# A nanobody against a ubiquitin-like domain

The surface in question spans a helix, neighbouring strands and adjoining loops of a ubiquitin-like domain-containing protein from Coriobacteriaceae. Structures and effects on binding are all a prediction model's informed guesses, not measurements.

Target: MAKVMFDVLLPSTGRHYDFWVPEDMPMQQVSQLVAEAMQVAEPDYYEAAPDAALMYVPTGEIQEPSATAAEIGFTDGDAFVLV

Starting nanobody: EVQLLESGGGLVQAGDSLRLSCAASGRTSSLLQVGWFRQAPGKEREFVAAIRWERGDTYYADSVKGRFTISRDNAKNTVYLQMNSLKPEDTAIYYCAASEIYMKSGKISPKLMNYWGQGTQVTVSS

Computed backbone of the complex, before any changes:
Amino acid sequence: MAKVMFDVLLPSTGRHYDFWVPEDMPMQQVSQLVAEAMQVAEPDYYEAAPDAALMYVPTGEIQEPSATAAEIGFTDGDAFVLV
Amino acid sequence: EVQLLESGGGLVQAGDSLRLSCAASGRTSSLLQVGWFRQAPGKEREFVAAIRWERGDTYYADSVKGRFTISRDNAKNTVYLQMNSLKPEDTAIYYCAASEIYMKSGKISPKLMNYWGQGTQVTVSS
Repeated sequence: MAKVMFDVLLPSTGRHYDFWVPEDMPMQQVSQLVAEAMQVAEPDYYEAAPDAALMYVPTGEIQEPSATAAEIGFTDGDAFVLV
Repeated sequence: EVQLLESGGGLVQAGDSLRLSCAASGRTSSLLQVGWFRQAPGKEREFVAAIRWERGDTYYADSVKGRFTISRDNAKNTVYLQMNSLKPEDTAIYYCAASEIYMKSGKISPKLMNYWGQGTQVTVSS
């Protein structure tokens, strides 16, 4: 499986968005692509920044930039907050 | 890394048909969708059509619905855009683009595409 589904909360809307992302992509790149997609989807409520990040809800942590979903072991439905 | 190679552009008359091809190579298993965008002189690049790489779901801009068909040949890693009933207003540079992420119910935008082809010119004379 080359892709995983993340459940991403955008705090400014209080809504959850489903993203499919590659398991072997560095999390820094994943975060930037998610942020850009969110800005397109919610331009009145979100502006993508270079330091945008996905915080993993169960731990409250932001992953190492070079780590991948496959290396960490994220699976479909894992919950994140876009900060 | 993914490379996209377009082909099939040309000069045709109004009412004619044309088929564009986009051959994907490299790490194509990472792709979630492939699509076509176009840019007419003096205008912004706009969405034309997209196909979800794995599931085959298709999406079209209103201006091309019923006239253009996007399809995929899985064995060749190639996406096609069949353009029927061409009009002068379809004249543009057509770009193949691909994305490694997919947002459910998300707007299809050039900003979401992380791979782009070089573009192929389609000119429709009246």

Numbering runs sequentially along each chain, not by an antibody scheme. Substituted residues belong to the binder, and the residues they touch belong to the target. Each step modifies the incumbent, the best design so far, and is compared with it.

## The CDR3 and CDR1 loops

Q: The starting design has no reliable pose, so no contacts can be assigned. In the prediction, are S to L at position 109 and L to W at position 112, both in CDR3, tolerated without loss of affinity?

A: No, predicted affinity is lost. The pose remains uncertain, leaving no contacts to explain why.

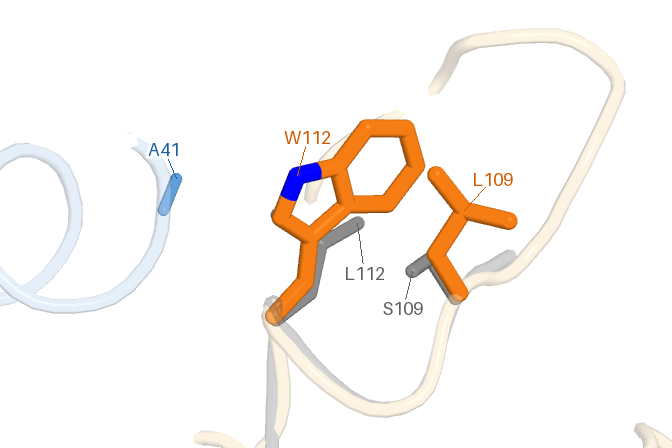
S to L at 109 and L to W at 112 near target A41, with the old binder laid onto the new pose, old side chains gray, new ones orange and target residues blue. Dashes in these pictures mark polar contacts in a single prediction; the text goes by what most predictions agree on, which may be fewer bonds.

Q: L31 in CDR1 likewise has no known partner. Does L to F at position 31 leave predicted affinity intact?

A: No, it drops. The model still cannot place the binder with confidence.

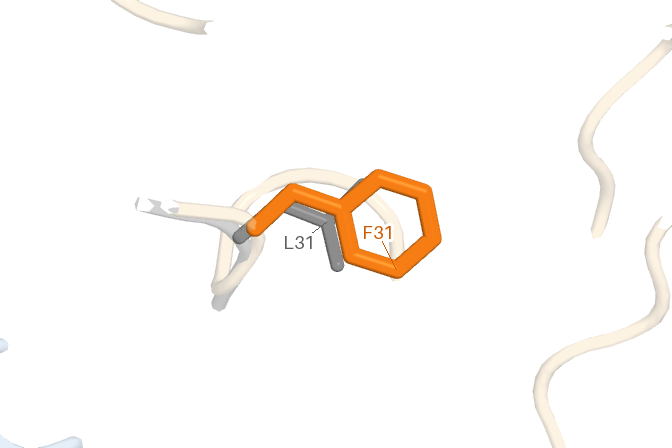
L to F at 31, with no target residue close enough to draw.

Q: Its neighbour S30 is equally unplaced. How does S to F at position 30 change predicted affinity?

A: It probably raises it, and this becomes the incumbent. A confident pose appears, with F30 against target P22, D24 and M25. Proline and methionine offer nonpolar surface that a ring can plausibly cover better than serine.

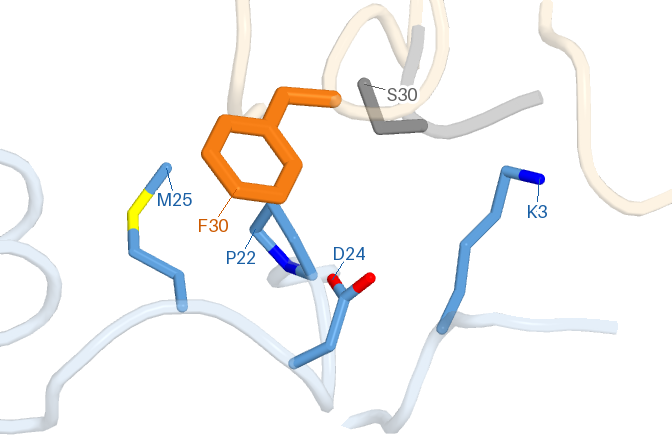
S to F at 30, with target K3, P22, D24 and M25.

## Along the target's strands

Q: In CDR3, Y102 rests on target W20 and shares a backbone hydrogen bond with it, while M103 lies against Y17, F19 and A41. Does the model tolerate Y to F at position 102 with M to L at position 103?

A: No, predicted affinity falls sharply. The pose becomes unreliable, and neither substitution can be blamed alone.

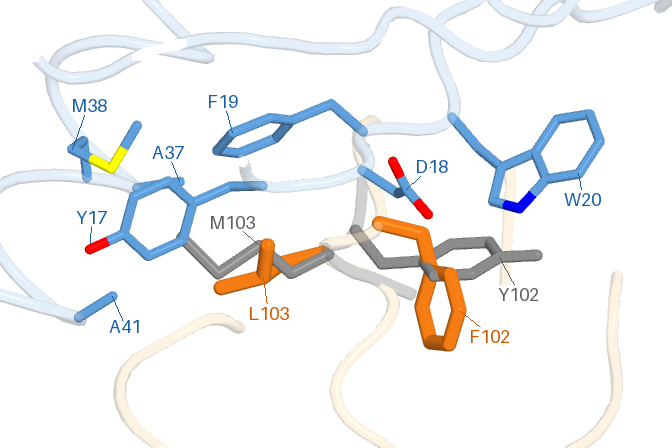
Y to F at 102 and M to L at 103, with target Y17, F19, W20 and A41.

Q: E54 in CDR2 lies against target K3. Does E to F at position 54 leave computed affinity intact?

A: No, it drops steeply, and again no dependable pose remains. Removing a negative charge beside the lysine is a likely cause, though the ring's bulk may also matter.

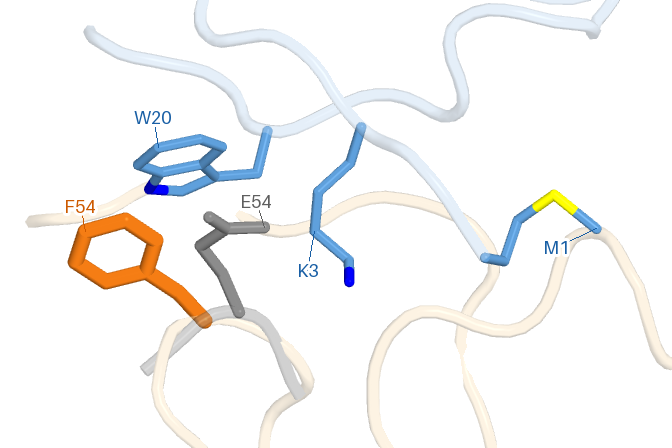
E to F at 54, with target M1, K3 and W20.

Q: L31 has no lasting contact, while K104 in CDR3 touches target D18 and hydrogen-bonds to it, backbone to backbone. How do L to I at position 31 and K to R at position 104 change predicted affinity?

A: They probably raise it, and both are kept. I31 only grazes M1, whereas R104 keeps the old contacts and adds a salt bridge with D18. Arginine's broad charged group suits a carboxylate, but the gain belongs to the pair.

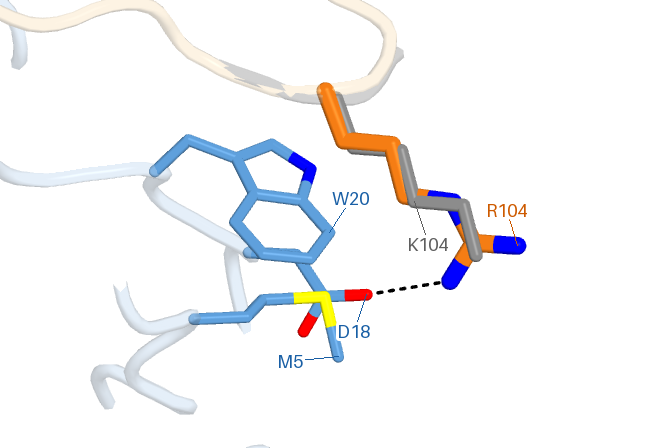
K to R at 104, with target M5, D18 and W20.

Q: I101 in CDR3 sits between strand and helix, touching target F19, V21, L33 and V34. Is I to V at position 101 tolerated without loss of modelled affinity?

A: Yes, it even improves, so valine stays. V101 touches only V21 and L33. Fewer contacts do not explain a gain, though a smaller side chain may let the loop seat more comfortably.

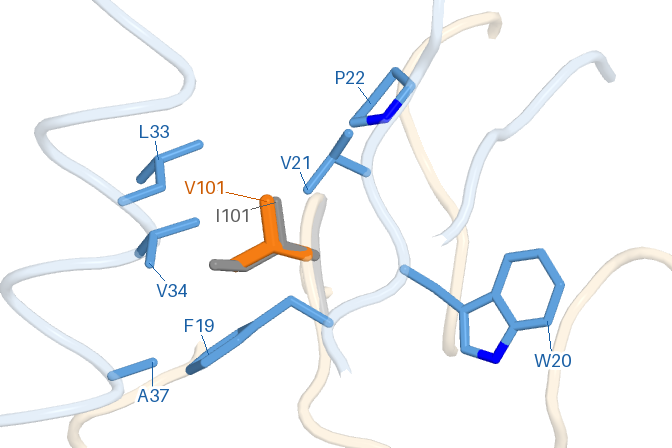
I to V at 101, with target F19, V21, L33 and V34.

Q: Y102 still lies on target W20, their backbones bonded. Does Y to F at position 102, by itself, leave predicted affinity intact?

A: No, it drops sharply. F102 retains both interactions, so the contacts do not account for the cost of removing the hydroxyl.

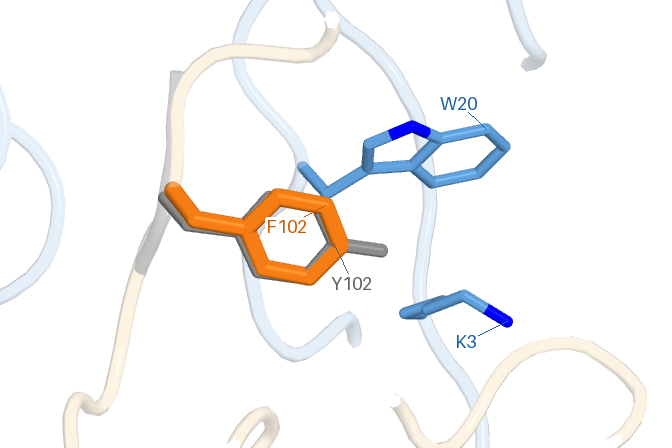
Y to F at 102, with target K3 and W20.

Q: L32 in CDR1 touches target K3, W20, V21 and P22, and Y102 shares W20. How does L to V at position 32, with Y to F at position 102, change predicted affinity?

A: The pair probably lowers it, though less than F102 alone, so valine may soften that loss. F102 keeps its W20 contacts. Binder V32 and V101 both lose V21, while binder R52 and R55 move against W20.

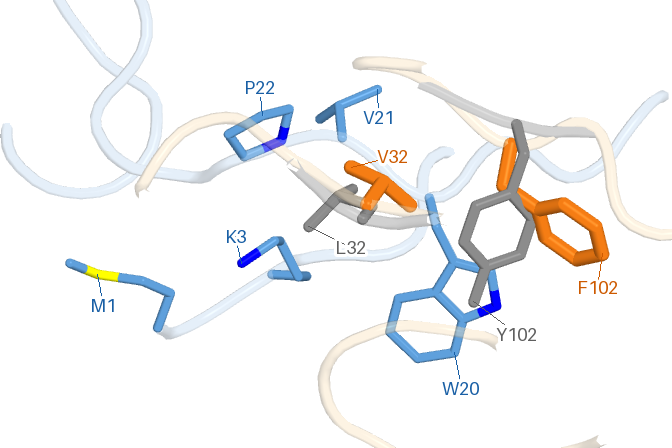
L to V at 32 and Y to F at 102, with target K3, W20, V21 and P22.

## The rim and the helix

Q: I31 has no consistent partner in the incumbent. Is I to V at position 31 tolerated without loss of predicted affinity?

A: Yes, it is about unchanged, and the incumbent stands. V31 merely brushes M1, so side-chain size may matter little here. Binder E54 gains packing and a hydrogen bond with W20, without evident benefit.

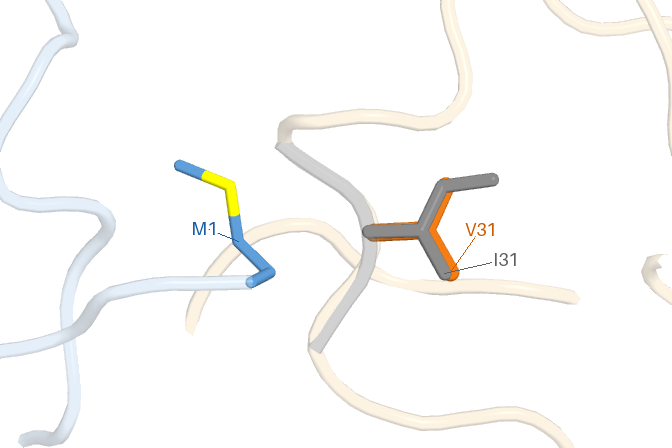
I to V at 31, with target M1.

Q: In CDR3, G106 makes no stable contact, and L112 meets A37 and V40 on the target helix. Do G to Y at position 106 and L to M at position 112 leave predicted affinity intact?

A: It actually increases, and both carry forward. M112 reaches A41 as well, perhaps because a flexible chain follows the helix better. Y106 has no steady partner here, and binder R104 now touches W20. The substitutions' shares cannot be separated.

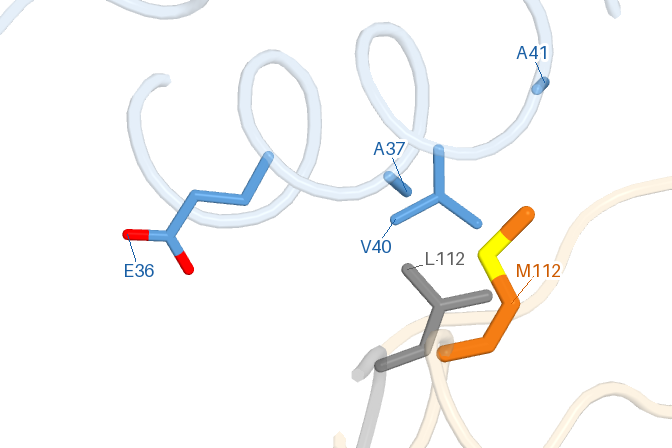
L to M at 112, with target E36, A37, V40 and A41.

Q: Y102 retains its packing and backbone bond with target W20. How does Y to D at position 102 change predicted affinity?

A: It probably lowers it greatly. D102 keeps both interactions, but binder E54 loses its salt bridge with K3. A small charged group may be a poor cover for tryptophan, and may disturb that nearby charge pair.

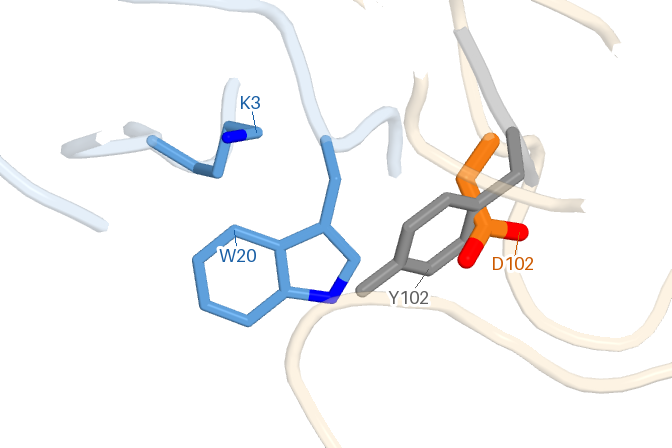
Y to D at 102, with target K3 and W20.

Q: G56 in CDR2 has no steady partner, and E100 in CDR3 lies against target M25. Does the model tolerate G to D at position 56 with E to L at position 100?

A: Yes, predicted affinity even improves, making this the incumbent. L100 touches both M25 and L33, D56 finds no partner, and binder R104 leaves W20. Replacing a charge on a greasy patch is a plausible reason, although it is not tested alone.

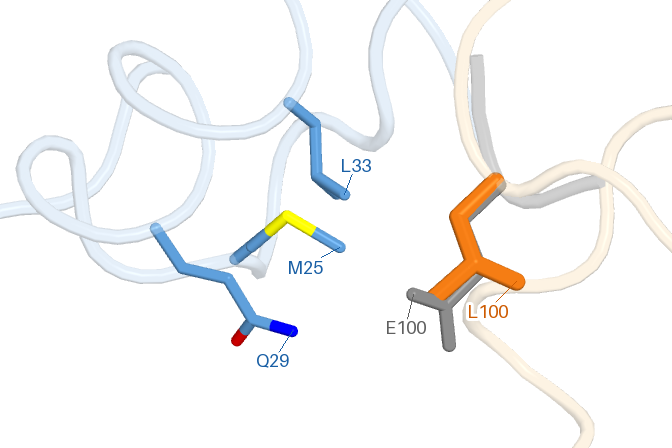
E to L at 100, with target M25, Q29 and L33.

Q: L32 touches target K3, W20, V21 and P22, and M103 spans Y17, F19 and A41. Do L to V at position 32 and M to L at position 103 leave computed affinity intact?

A: No, it drops. V32 keeps only K3 and P22, and L103 loses A41. Leucine may be too short to bridge strand and helix, but either substitution could contribute.

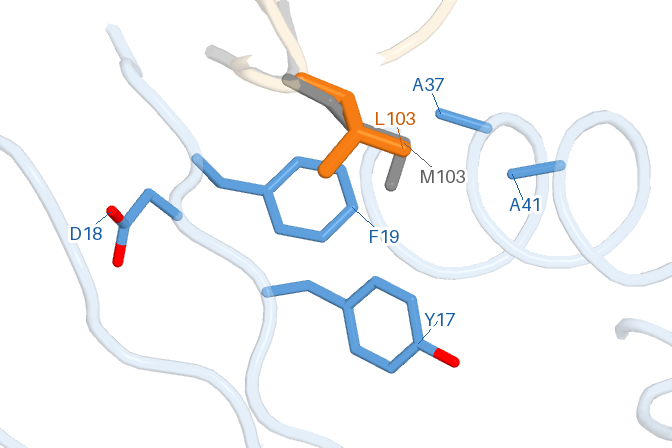
M to L at 103, with target Y17, F19, A37 and A41.

Q: S109 has no regular contact. How does S to N at position 109 change predicted affinity?

A: It probably leaves it about the same, so serine remains. N109 just skims V40, apparently too peripheral to matter.

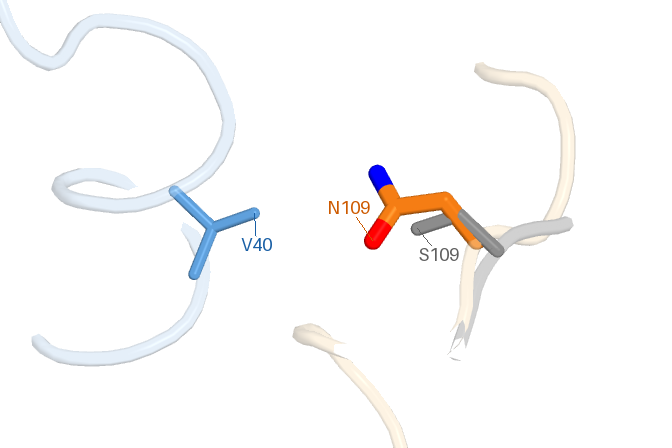
S to N at 109, with target V40.

## Around K3, W20 and the adjoining loop

Q: Y102 now hydrogen-bonds to target K3 besides holding W20, and M103 still spans Y17, F19 and A41. In this incumbent, are Y to F at position 102 and M to L at position 103 tolerated without loss of predicted affinity?

A: No, it is lost again, though this time the pose holds. F102 keeps W20 but lacks the hydroxyl to bond with K3, and L103 again misses A41. Either loss could be responsible.

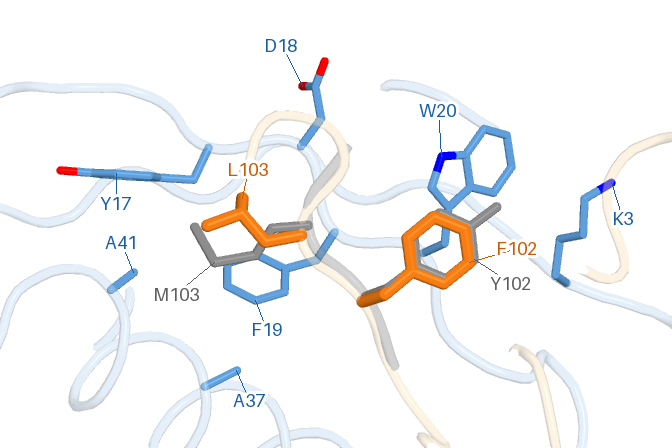
Y to F at 102 and M to L at 103, with target K3, Y17, F19, W20 and A41.

Q: F30 covers target P22, D24 and M25. Does F to L at position 30 leave predicted affinity intact?

A: No, it drops. L30 loses D24, suggesting that the broader ring fits this loop better. Binder Y106 gains contact with Y17 and a hydrogen bond to E42, evidently not enough to compensate.

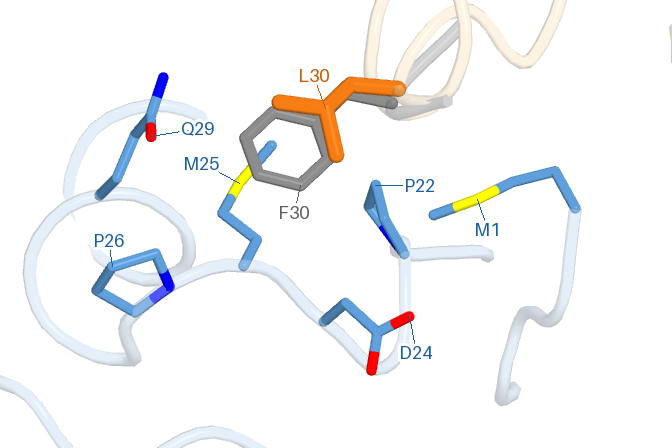
F to L at 30, with target P22, D24 and M25.

Q: L32 touches target K3, W20, V21 and P22, while Y102 bonds to K3 and holds W20. How do L to V at position 32 and Y to L at position 102 change predicted affinity?

A: They probably raise it, and both are kept. V32 touches only K3, and L102 keeps the W20 interactions without the bond to K3. The backbones of binder S29 and I31 now hydrogen-bond to K3, and M103 reaches M38. Two smaller side chains may let the loops settle together; the tyrosine hydroxyl is evidently dispensable in this combination.

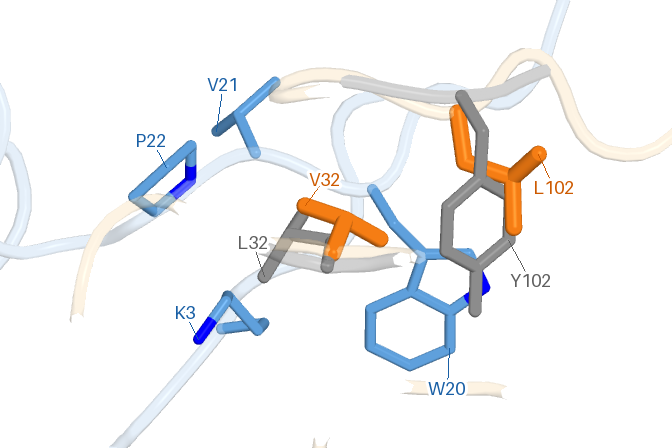
L to V at 32 and Y to L at 102, with target K3, W20, V21 and P22.

## The whole interface

That design is the best overall, predicted to bind far better than the start and with a confident interface.

Final nanobody: EVQLLESGGGLVQAGDSLRLSCAASGRTSFIVQVGWFRQAPGKEREFVAAIRWERDDTYYADSVKGRFTISRDNAKNTVYLQMNSLKPEDTAIYYCAASLVLMRSYKISPKMMNYWGQGTQVTVSS

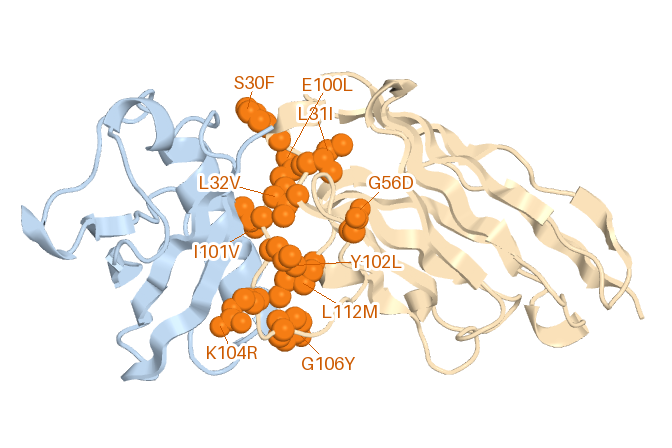
The final complex, with the target pale blue, the binder pale orange and side chains that differ from the start as orange spheres.

The predictions favor a CDR3 that pairs its backbone with target D18 and W20, through binder positions 104 and 102, and offers arginine at 104 to the aspartate. Toward the helix they favor nonpolar side chains: leucine at 100 on M25 and L33, a compact valine at 101, and methionines at 103 and 112 reaching A41. Several of these arrive in pairs, so their individual worth is uncertain.

Outside CDR3, the predictions favor an aromatic ring at binder position 30 on the target's P22 to M25 loop, and glutamate at 54 beside target K3. Positions 32 and 102 are best chosen together, with valine and leucine the preferred pair.

They argue against phenylalanine or aspartate at 102, phenylalanine at 54 and leucine at 30. Leucine at 103 also appears only in designs that lose ground, while conservative substitutions at 31 and 109 offer little on their own.